The starting design was a 126-residue nanobody set against a PadR N-terminal domain-containing transcription regulator from Halarchaeum. It lay across a largely helical face of the target, making contact through CDR3, several framework residues and a small part of CDR1.

Target sequence: MTEPTDAGRGARTTLDESASDKLAHLTAFQRDLLHALDRCGPSKGLTVKRAVGEYYGEEVNHGRLYPNLDALADAGLIAKREVDGRTNEYELTERGRRALRARREWTASGGASA

Starting design: QVQLQESGGGLVQAGGSLRLSCAASGGISSISYMAWFRQAPGKAREFAAGISTADGVTDYEDSVKGRFTISRDNAKNTMYLQMNSLKPEDTAVYYCAALVLLSGSGFDDYPYKTYWGKGTQVTVSS

Structure prediction before any mutation:
Amino acid sequence: MTEPTDAGRGARTTLDESASDKLAHLTAFQRDLLHALDRCGPSKGLTVKRAVGEYYGEEVNHGRLYPNLDALADAGLIAKREVDGRTNEYELTERGRRALRARREWTASGGASA
Amino acid sequence: QVQLQESGGGLVQAGGSLRLSCAASGGISSISYMAWFRQAPGKAREFAAGISTADGVTDYEDSVKGRFTISRDNAKNTMYLQMNSLKPEDTAVYYCAALVLLSGSGFDDYPYKTYWGKGTQVTVSS
């Protein structure tokens, strides 16, 4: 008697959870936005825009920035909230912080698991 | 108030071309930026290309730069995405987006509203 549930689902489940935790399915720009928020803490979009623009050495278009922040919020990696009914503030979620911590450890260890 | 209607999706062989259209209606004078986003299965919705309605400045995600061209026909209030040299990884639902700045000219200090189309499927077979 086999355990068909384990054999039939492992790869798909692993992919979805790995991508969320490892950031592997994000674009480079989306990962850089996460790092900018990690560095800046809770921030308005302009603060994030300036931080990433400084890193790239070029102005970041607002039309690229804001929908990408929304995409990261939809993925559960950042939170977006309206402040005083007038502007938006962005910050990493606990999932986002955990994912960045894991990536930092991966890059520092040369990819070896401890 | 803004309504977006996409067209032009379909099935195409790798190396082929498609042209997507997005017609905007409603409060179109308040649209400050229009863009195409795409979402492949199991991935986040990602920016592909965008165009400013004020000055026509374009921006492209690196993976499509040189292959995709965004343009806008102001008279028809229609945005286009010409997709050339298509690859299987371009397979996705493509969404039109319009960004409306609700007051002033500063996105950071004012709320914006993003209007989305319903999406059109693009499938690139190898």

Residues are numbered sequentially along each chain, not by an antibody scheme. In CDR3, L99 rested on target P67, D108 on target L46 and P111 on target R86, while Y112 hydrogen-bonded to target D70 and the backbone of target Y66. Y33 in CDR1 covered target N61 and G63. Framework residues F37, K43, E46 and F47 met target P67, H25, T27 and R64, respectively. All structures, and all effects on binding, were computed rather than measured.

Round 1 combined the swaps V57S and Y110G. V57 in CDR2 had no lasting contact with the target, and Y110 in CDR3 only grazed target R86 and T87. There was reason to expect stronger binding, and the variant became the running best. Neither new residue added contacts, but binder D109 gained hydrogen bonds to target T87, and binder F107 settled on target R86. Glycine may have let the loop seat its neighbours better, although neither swap was tested alone.

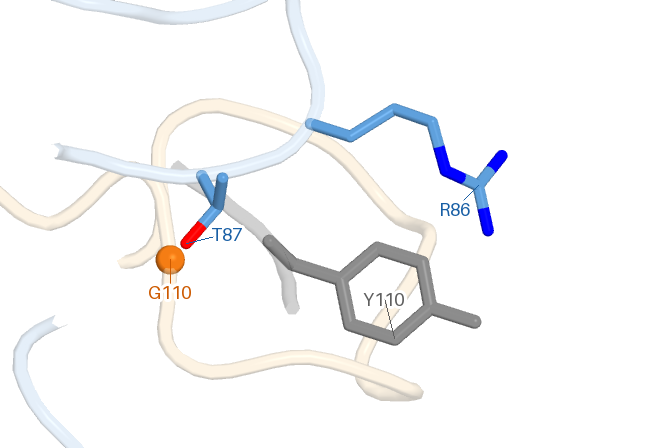
Y110G beside target R86 and T87, with the old side chain in gray, the new residue in orange and target residues in blue. Dashes in these pictures mark polar contacts in a single prediction; a bond that most other predictions lack is treated as absent in the text.

Round 2 introduced L99P in CDR3, where the leucine now lay against target H62 and Y66. The predicted outcome was a loss of binding, so leucine stayed. Proline sat on target G63 and P67 instead, and binder D109 lost a hydrogen bond to target T87. The short ring probably could not fill the space that leucine occupied along the helix.

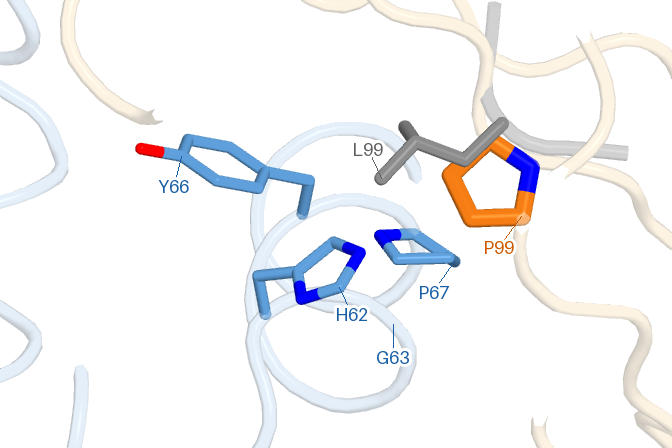
L99P with target H62, G63, Y66 and P67.

Round 3 tried G110D, replacing the glycine that brushed target R86 and T87. The variant was modelled to engage the target less strongly than the running best did and was dropped. Aspartate made only faint contact with target Y66, while binder F107 left target R86 and binder D109 left target G45. A side chain here may have disturbed a loop shape that glycine allowed.

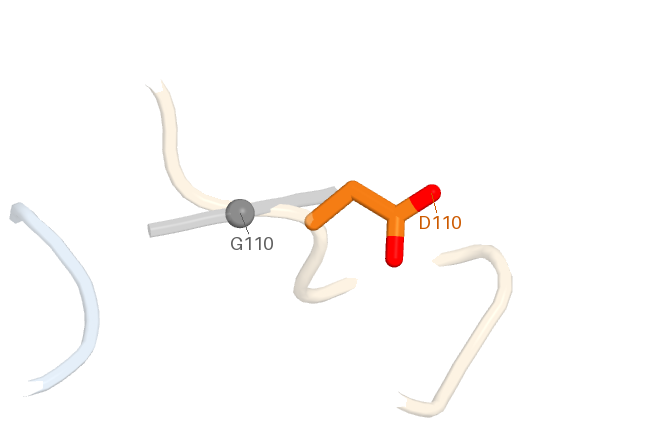
G110D, with the old binder laid onto the new pose and no target residue near enough to draw.

Round 4 paired S105Y with T114R in CDR3. S105 skimmed target R86, while T114 rested on target P67 and hydrogen-bonded to target D70 through both side chain and backbone. The pair was expected to lower affinity and was not kept. Tyrosine leaned on target R86 and arginine formed a salt bridge with target D70, but binder D59 lost its salt bridge to target R64 and binder D109 its hydrogen bonds to target T87. The local gains apparently did not repay those losses.

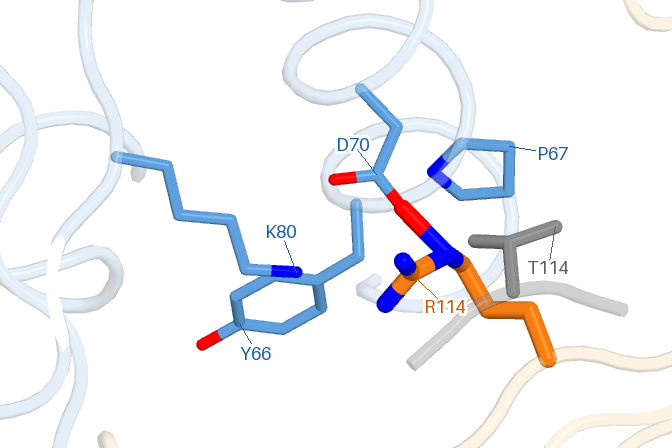
T114R with target Y66, P67, D70 and K80.

Round 5 made L99E and G110T, changing the leucine on target H62 and Y66 and the glycine near target R86 and T87. The binder was now predicted to bind far less readily, and both swaps were discarded. It could not be placed reliably on the target, so no contacts explained the result. A charge at a packing position and a stiffer loop were both plausible causes.

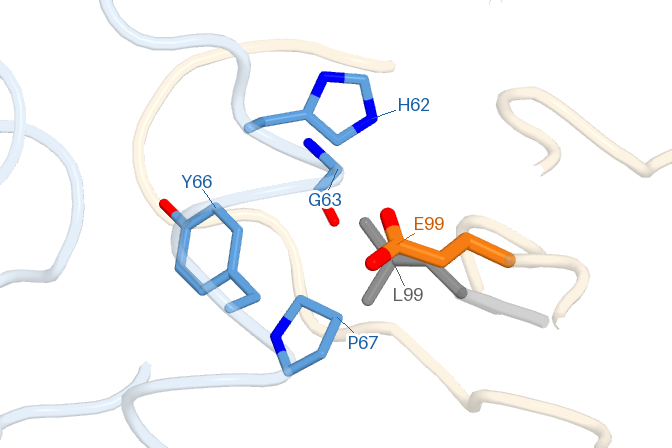
L99E with target H62, G63, Y66 and P67.

Round 6 tested T114V, at the threonine that touched target P67 and hydrogen-bonded to target D70. This was computed to be an affinity-reducing change, and threonine was retained. Valine still touched both residues but formed no hydrogen bond with them, and binder D109 lost its bonds to the backbone of target G45 and L46. Because valine has nearly the shape of threonine, the missing hydroxyl was the likely cause.

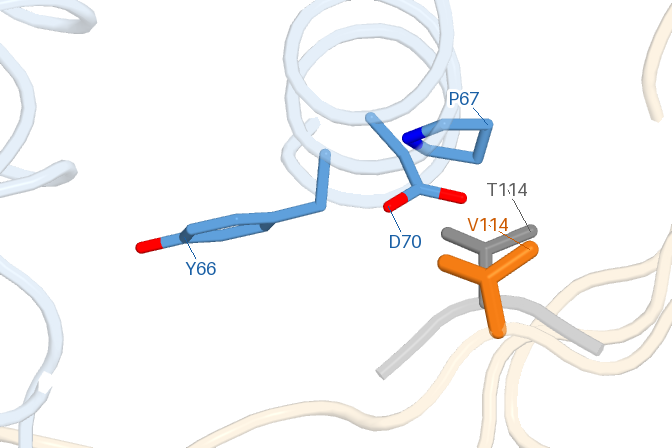
T114V with target Y66, P67 and D70.

Round 7 introduced F107Q in CDR3, where the phenylalanine lay against target R86. The calculations gave reason to expect stronger binding, and the swap joined V57S and Y110G in the running best. Glutamine only brushed target R86, and framework residue A44 gained contact with target H25. These contacts did not clearly explain the gain, though a polar side chain may have suited a partly exposed position.

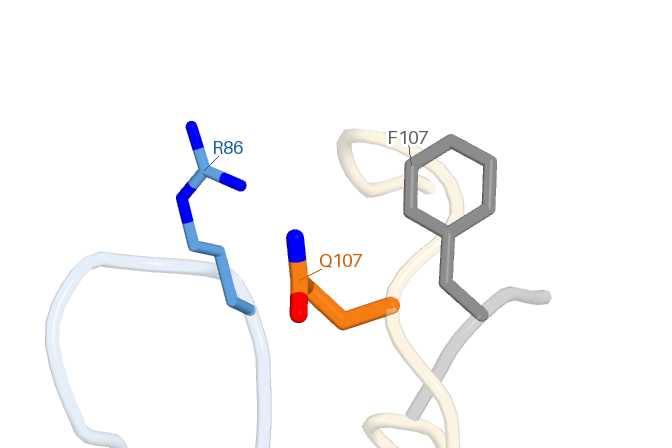
F107Q beside target R86.

Round 8 tried L99M, with the leucine now touching target H62, Y66 and P67. The computed outcome was a large loss of binding, and the running best stood. Methionine lay on target G63 and P67, much as proline had. Binder D109 lost a hydrogen bond to target T87, and binder T114 lost its backbone bond to target D70. Hydrophobicity alone seemed insufficient here, and leucine's branched shape probably mattered.

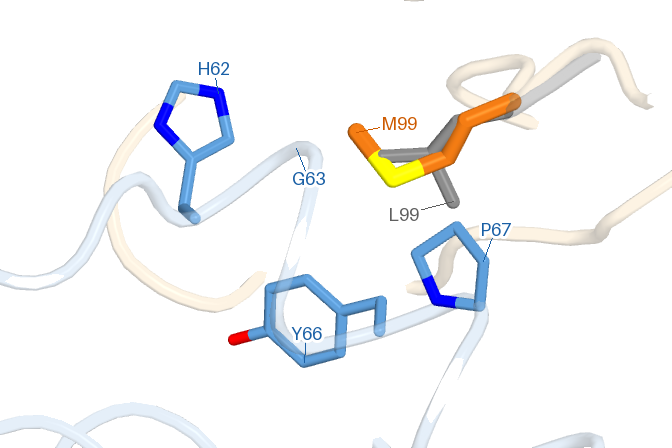
L99M with target H62, G63, Y66 and P67.

Round 9 combined Y33R and G110M. Y33 rested on target G63, and G110 lay just within reach of target R86. The variant was predicted to engage the target far less strongly than the running best did and was set aside. No dependable binding arrangement emerged. Either a long, positive side chain in CDR1 or the loss of glycine in CDR3 could have been responsible.

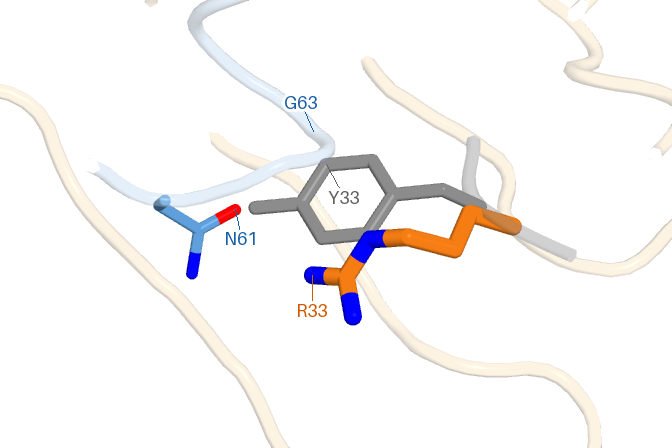
Y33R with target N61 and G63.

Round 10 made K113T, at a CDR3 lysine in only glancing contact with target D70 and K80. The swap was expected to leave affinity about intact and was not carried forward. Threonine touched the same residues just as lightly, while binder P111 picked up contacts with target E82 and G85. The lysine side chain appeared to contribute little.

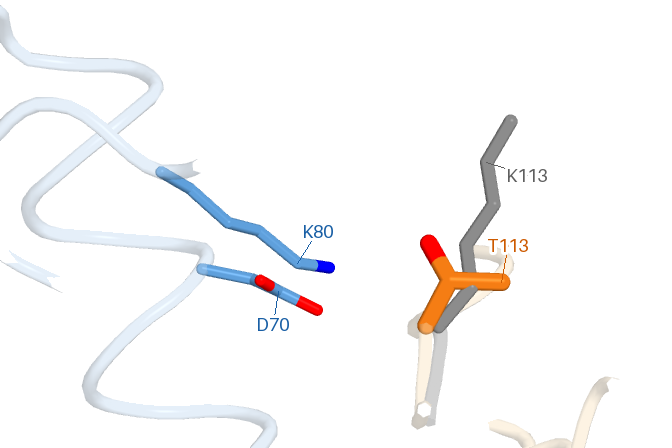
K113T with target D70 and K80.

Round 11 introduced Y112I. The tyrosine lay against target H62 and Y66, and its backbone hydrogen-bonded to target K80 and N88. With this swap the binder was modelled to bind far less readily, so tyrosine stayed. The binder's position became too uncertain for contacts to be read. A compact, branched side chain was probably a poor substitute for a flat ring against the target's aromatic residues.

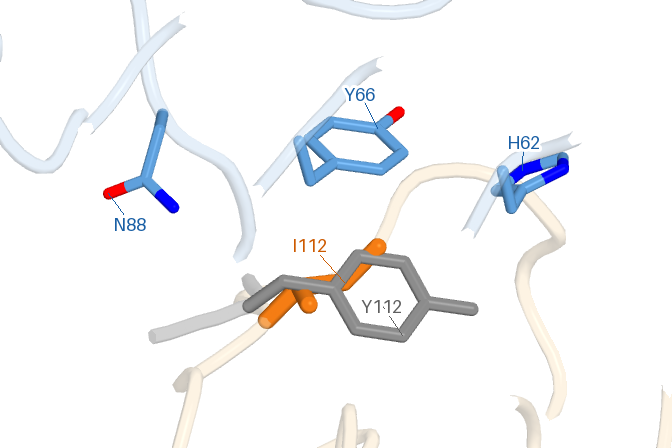
Y112I with target H62, Y66 and N88.

Round 12 paired G104Y with D109I in CDR3. G104 had no persistent target contact. D109 lay along target K44, G45 and L46, hydrogen-bonding to the backbone of the latter two and to target Y66 and T87. The pair was a strongly affinity-reducing change by prediction and was rejected. The binder shifted, with isoleucine moving onto target H62 and Y66 and the new tyrosine finding no steady partner. Loss of the aspartate's hydrogen bonds was the likelier cause, but it was not isolated.

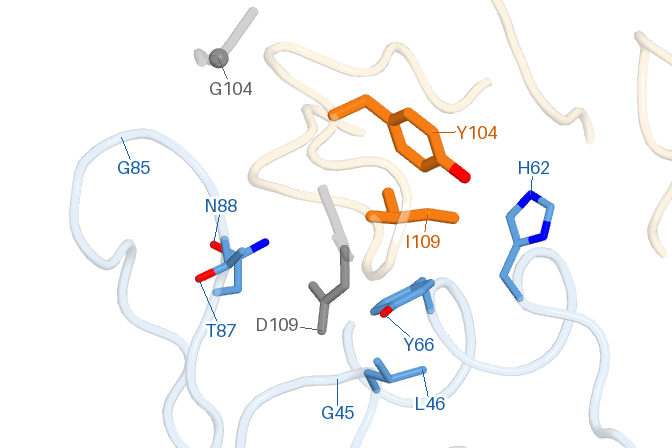
D109I and G104Y with target G45, L46, H62, Y66, G85, T87 and N88.

Round 13 tried Y112L, again at the tyrosine on target H62 and Y66. There was reason to expect much weaker binding, and the swap was dropped. Leucine kept only a backbone hydrogen bond to target N88. Binder D109 lost its bonds to target T87, and binder P111 moved from target R86 to Y66. Together with Y112I, this suggested that an aliphatic side chain could not replace the tyrosine ring.

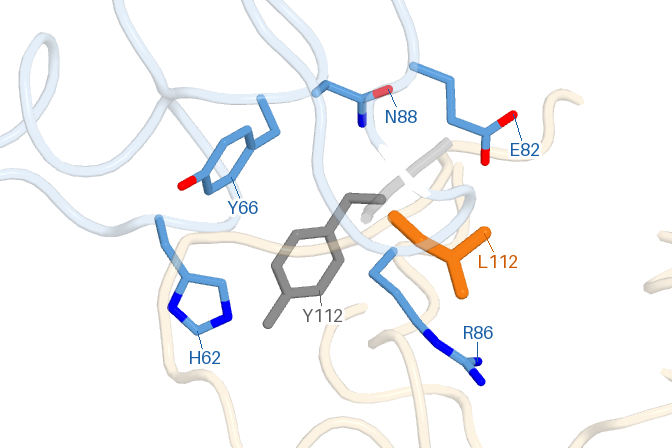
Y112L with target H62, Y66, E82, R86 and N88.

Round 14 made D108F, where the aspartate rested on target L46. The predicted outcome was a large loss of binding, leaving the running best unchanged. Phenylalanine lay on target H62 and Y66, binder L99 lost target Y66, and binder Y112 formed new hydrogen bonds to target D70 and K80. The added ring seemed to compete for a surface that the binder already covered.

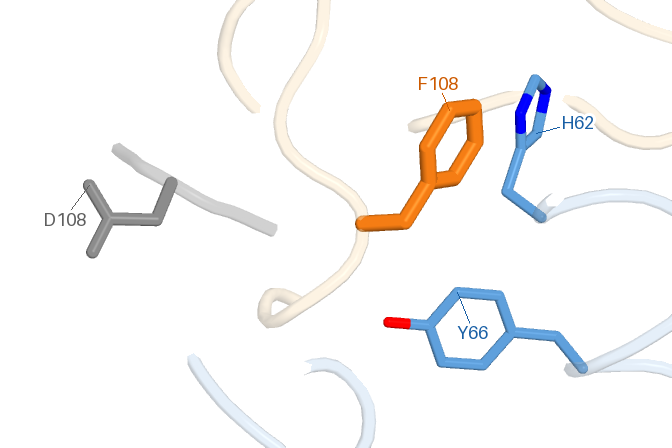
D108F with target H62 and Y66, the old binder laid onto the new pose.

Round 15 combined L99Y with the reversion Q107F. L99 touched target H62, Y66 and P67, and Q107 grazed target R86. The variant was computed to engage the target far less strongly than the running best did and was discarded. The binder sat differently, with tyrosine on target P67 alone and phenylalanine back on target R86. Tyrosine may have fitted the leucine site poorly, but the reversion also undid an earlier gain.

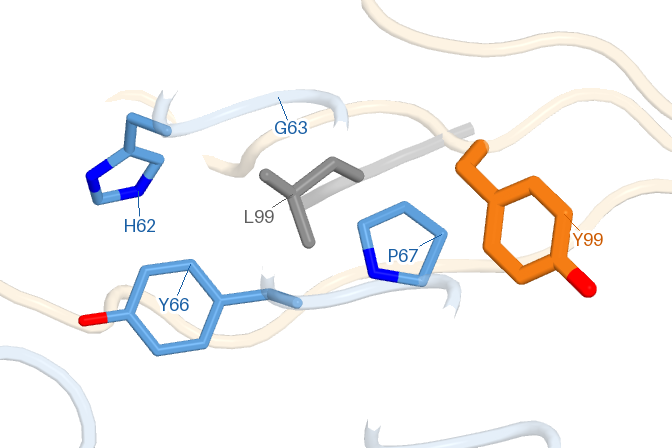
L99Y with target H62, G63, Y66 and P67.

Round 16 introduced Y33D, at the CDR1 tyrosine on target G63. The swap was expected to raise affinity and was added to the running best. Aspartate touched target H62 and G63. Binder S57 and D59 gained hydrogen bonds with target N61, and binder K65 formed a salt bridge with target E58, while framework contacts with target H25, Q30 and N68 were lost. The smaller residue may have let CDR2 approach the target loop around N61.

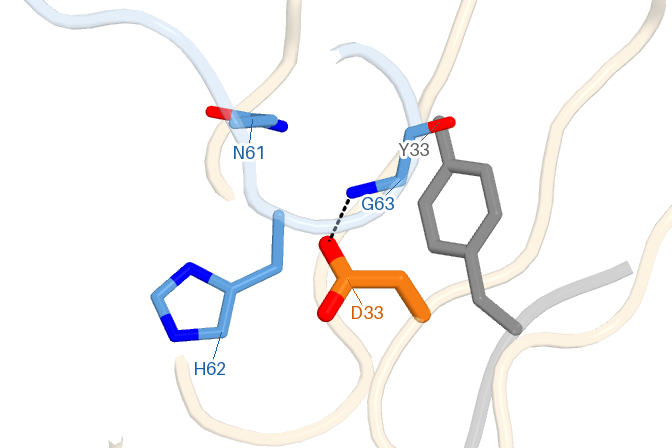
Y33D with target N61, H62 and G63.

Round 17 paired D33G with I51F. D33 lay on target H62 and G63, and I51 in CDR2 skimmed target N61. The binder was predicted to bind much as before, and neither swap was adopted. Glycine made no lasting contact, and phenylalanine only brushed target N61 and G63. Framework contacts with target H25 and N68 returned as the salt bridge to target E58 disappeared. Small size at position 33 may thus have mattered more than charge, unless I51F compensated.

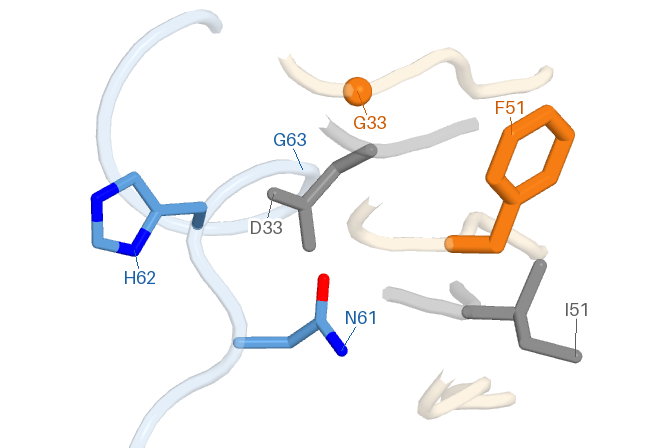
D33G and I51F with target N61, H62 and G63.

Round 18 tested D108T, with the aspartate now against target L46 and H62. This was modelled as a roughly affinity-neutral change, and aspartate was retained. Threonine kept only light contact with target H62. Taken with D108F, the result suggested that this position needed modest size more than a negative charge.

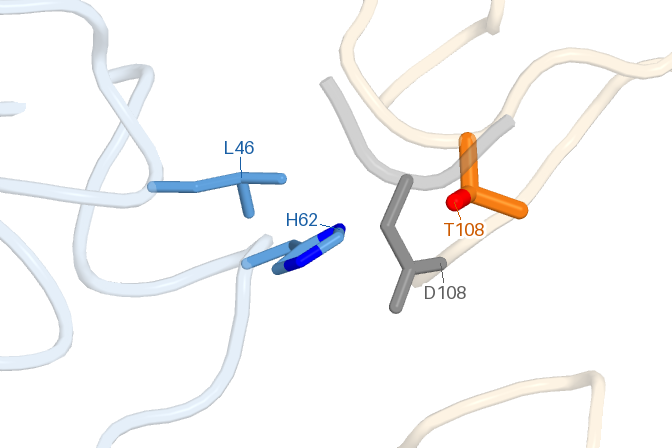
D108T with target L46 and H62.

Round 19 combined D59E and L99F. D59 in CDR2 hydrogen-bonded to the backbone of target N61 and formed a salt bridge with target R64, while L99 lay on target H62 and Y66. There was reason to expect weaker binding, and the pair was not kept. Both new residues preserved those interactions, and phenylalanine also reached target G63, but binder S57 lost its backbone bond to target N61. The larger side chains may have displaced CDR2, though their effects could not be separated.

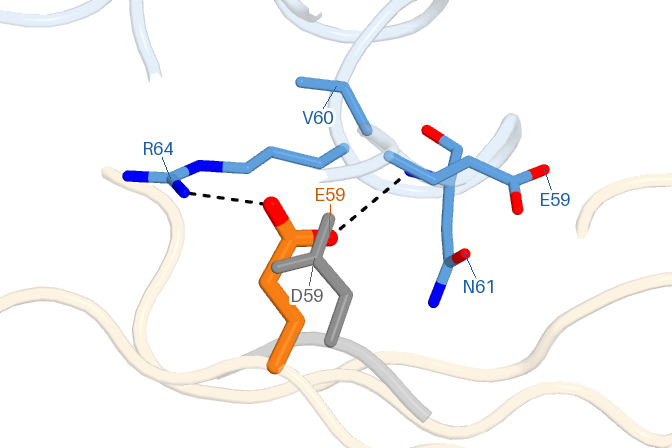
D59E with target E59, V60, N61 and R64.

The best design overall came from round 16 and carried Y33D, V57S, F107Q and Y110G. It was predicted to bind far better than the starting design, with a confidently modelled interface.

Final design: QVQLQESGGGLVQAGGSLRLSCAASGGISSISDMAWFRQAPGKAREFAAGISTADGSTDYEDSVKGRFTISRDNAKNTMYLQMNSLKPEDTAVYYCAALVLLSGSGQDDGPYKTYWGKGTQVTVSS

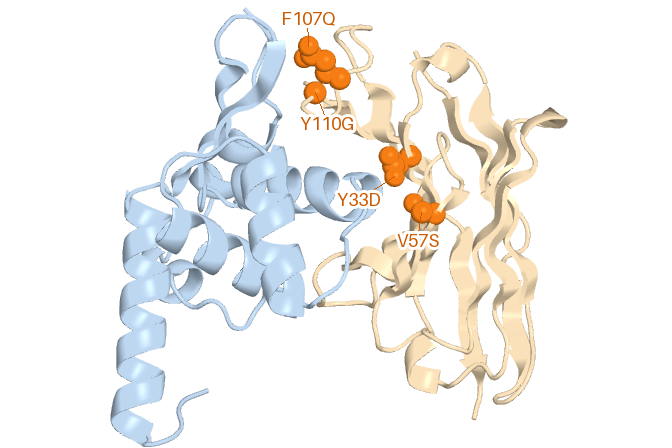
The final complex, with the target in pale blue, the binder in pale orange and side chains that differ from the start as orange spheres.

For this target, the predictions favored a binder that covered the helical patch at target H62 and Y66 with leucine at position 99 and tyrosine at 112. Every variant that replaced either was predicted to bind less well. Around that core, binder F37, T114 and W116 covered target P67, F47 and the acidic D59 met target R64, S57 and D59 hydrogen-bonded to target N61, and K65 paired with target E58.

The predictions also favored a small residue at binder position 33, glutamine over phenylalanine at 107 and glycine at 110. Aspartate at 109 and threonine at 114 appeared worth keeping, although their earlier hydrogen bonds were not among the final design's main contacts. Positions 108 and 113 tolerated threonine. The changes to avoid were reshaping 99, making 112 aliphatic, putting a large ring at 108 and, less certainly, giving 109 a nonpolar side chain.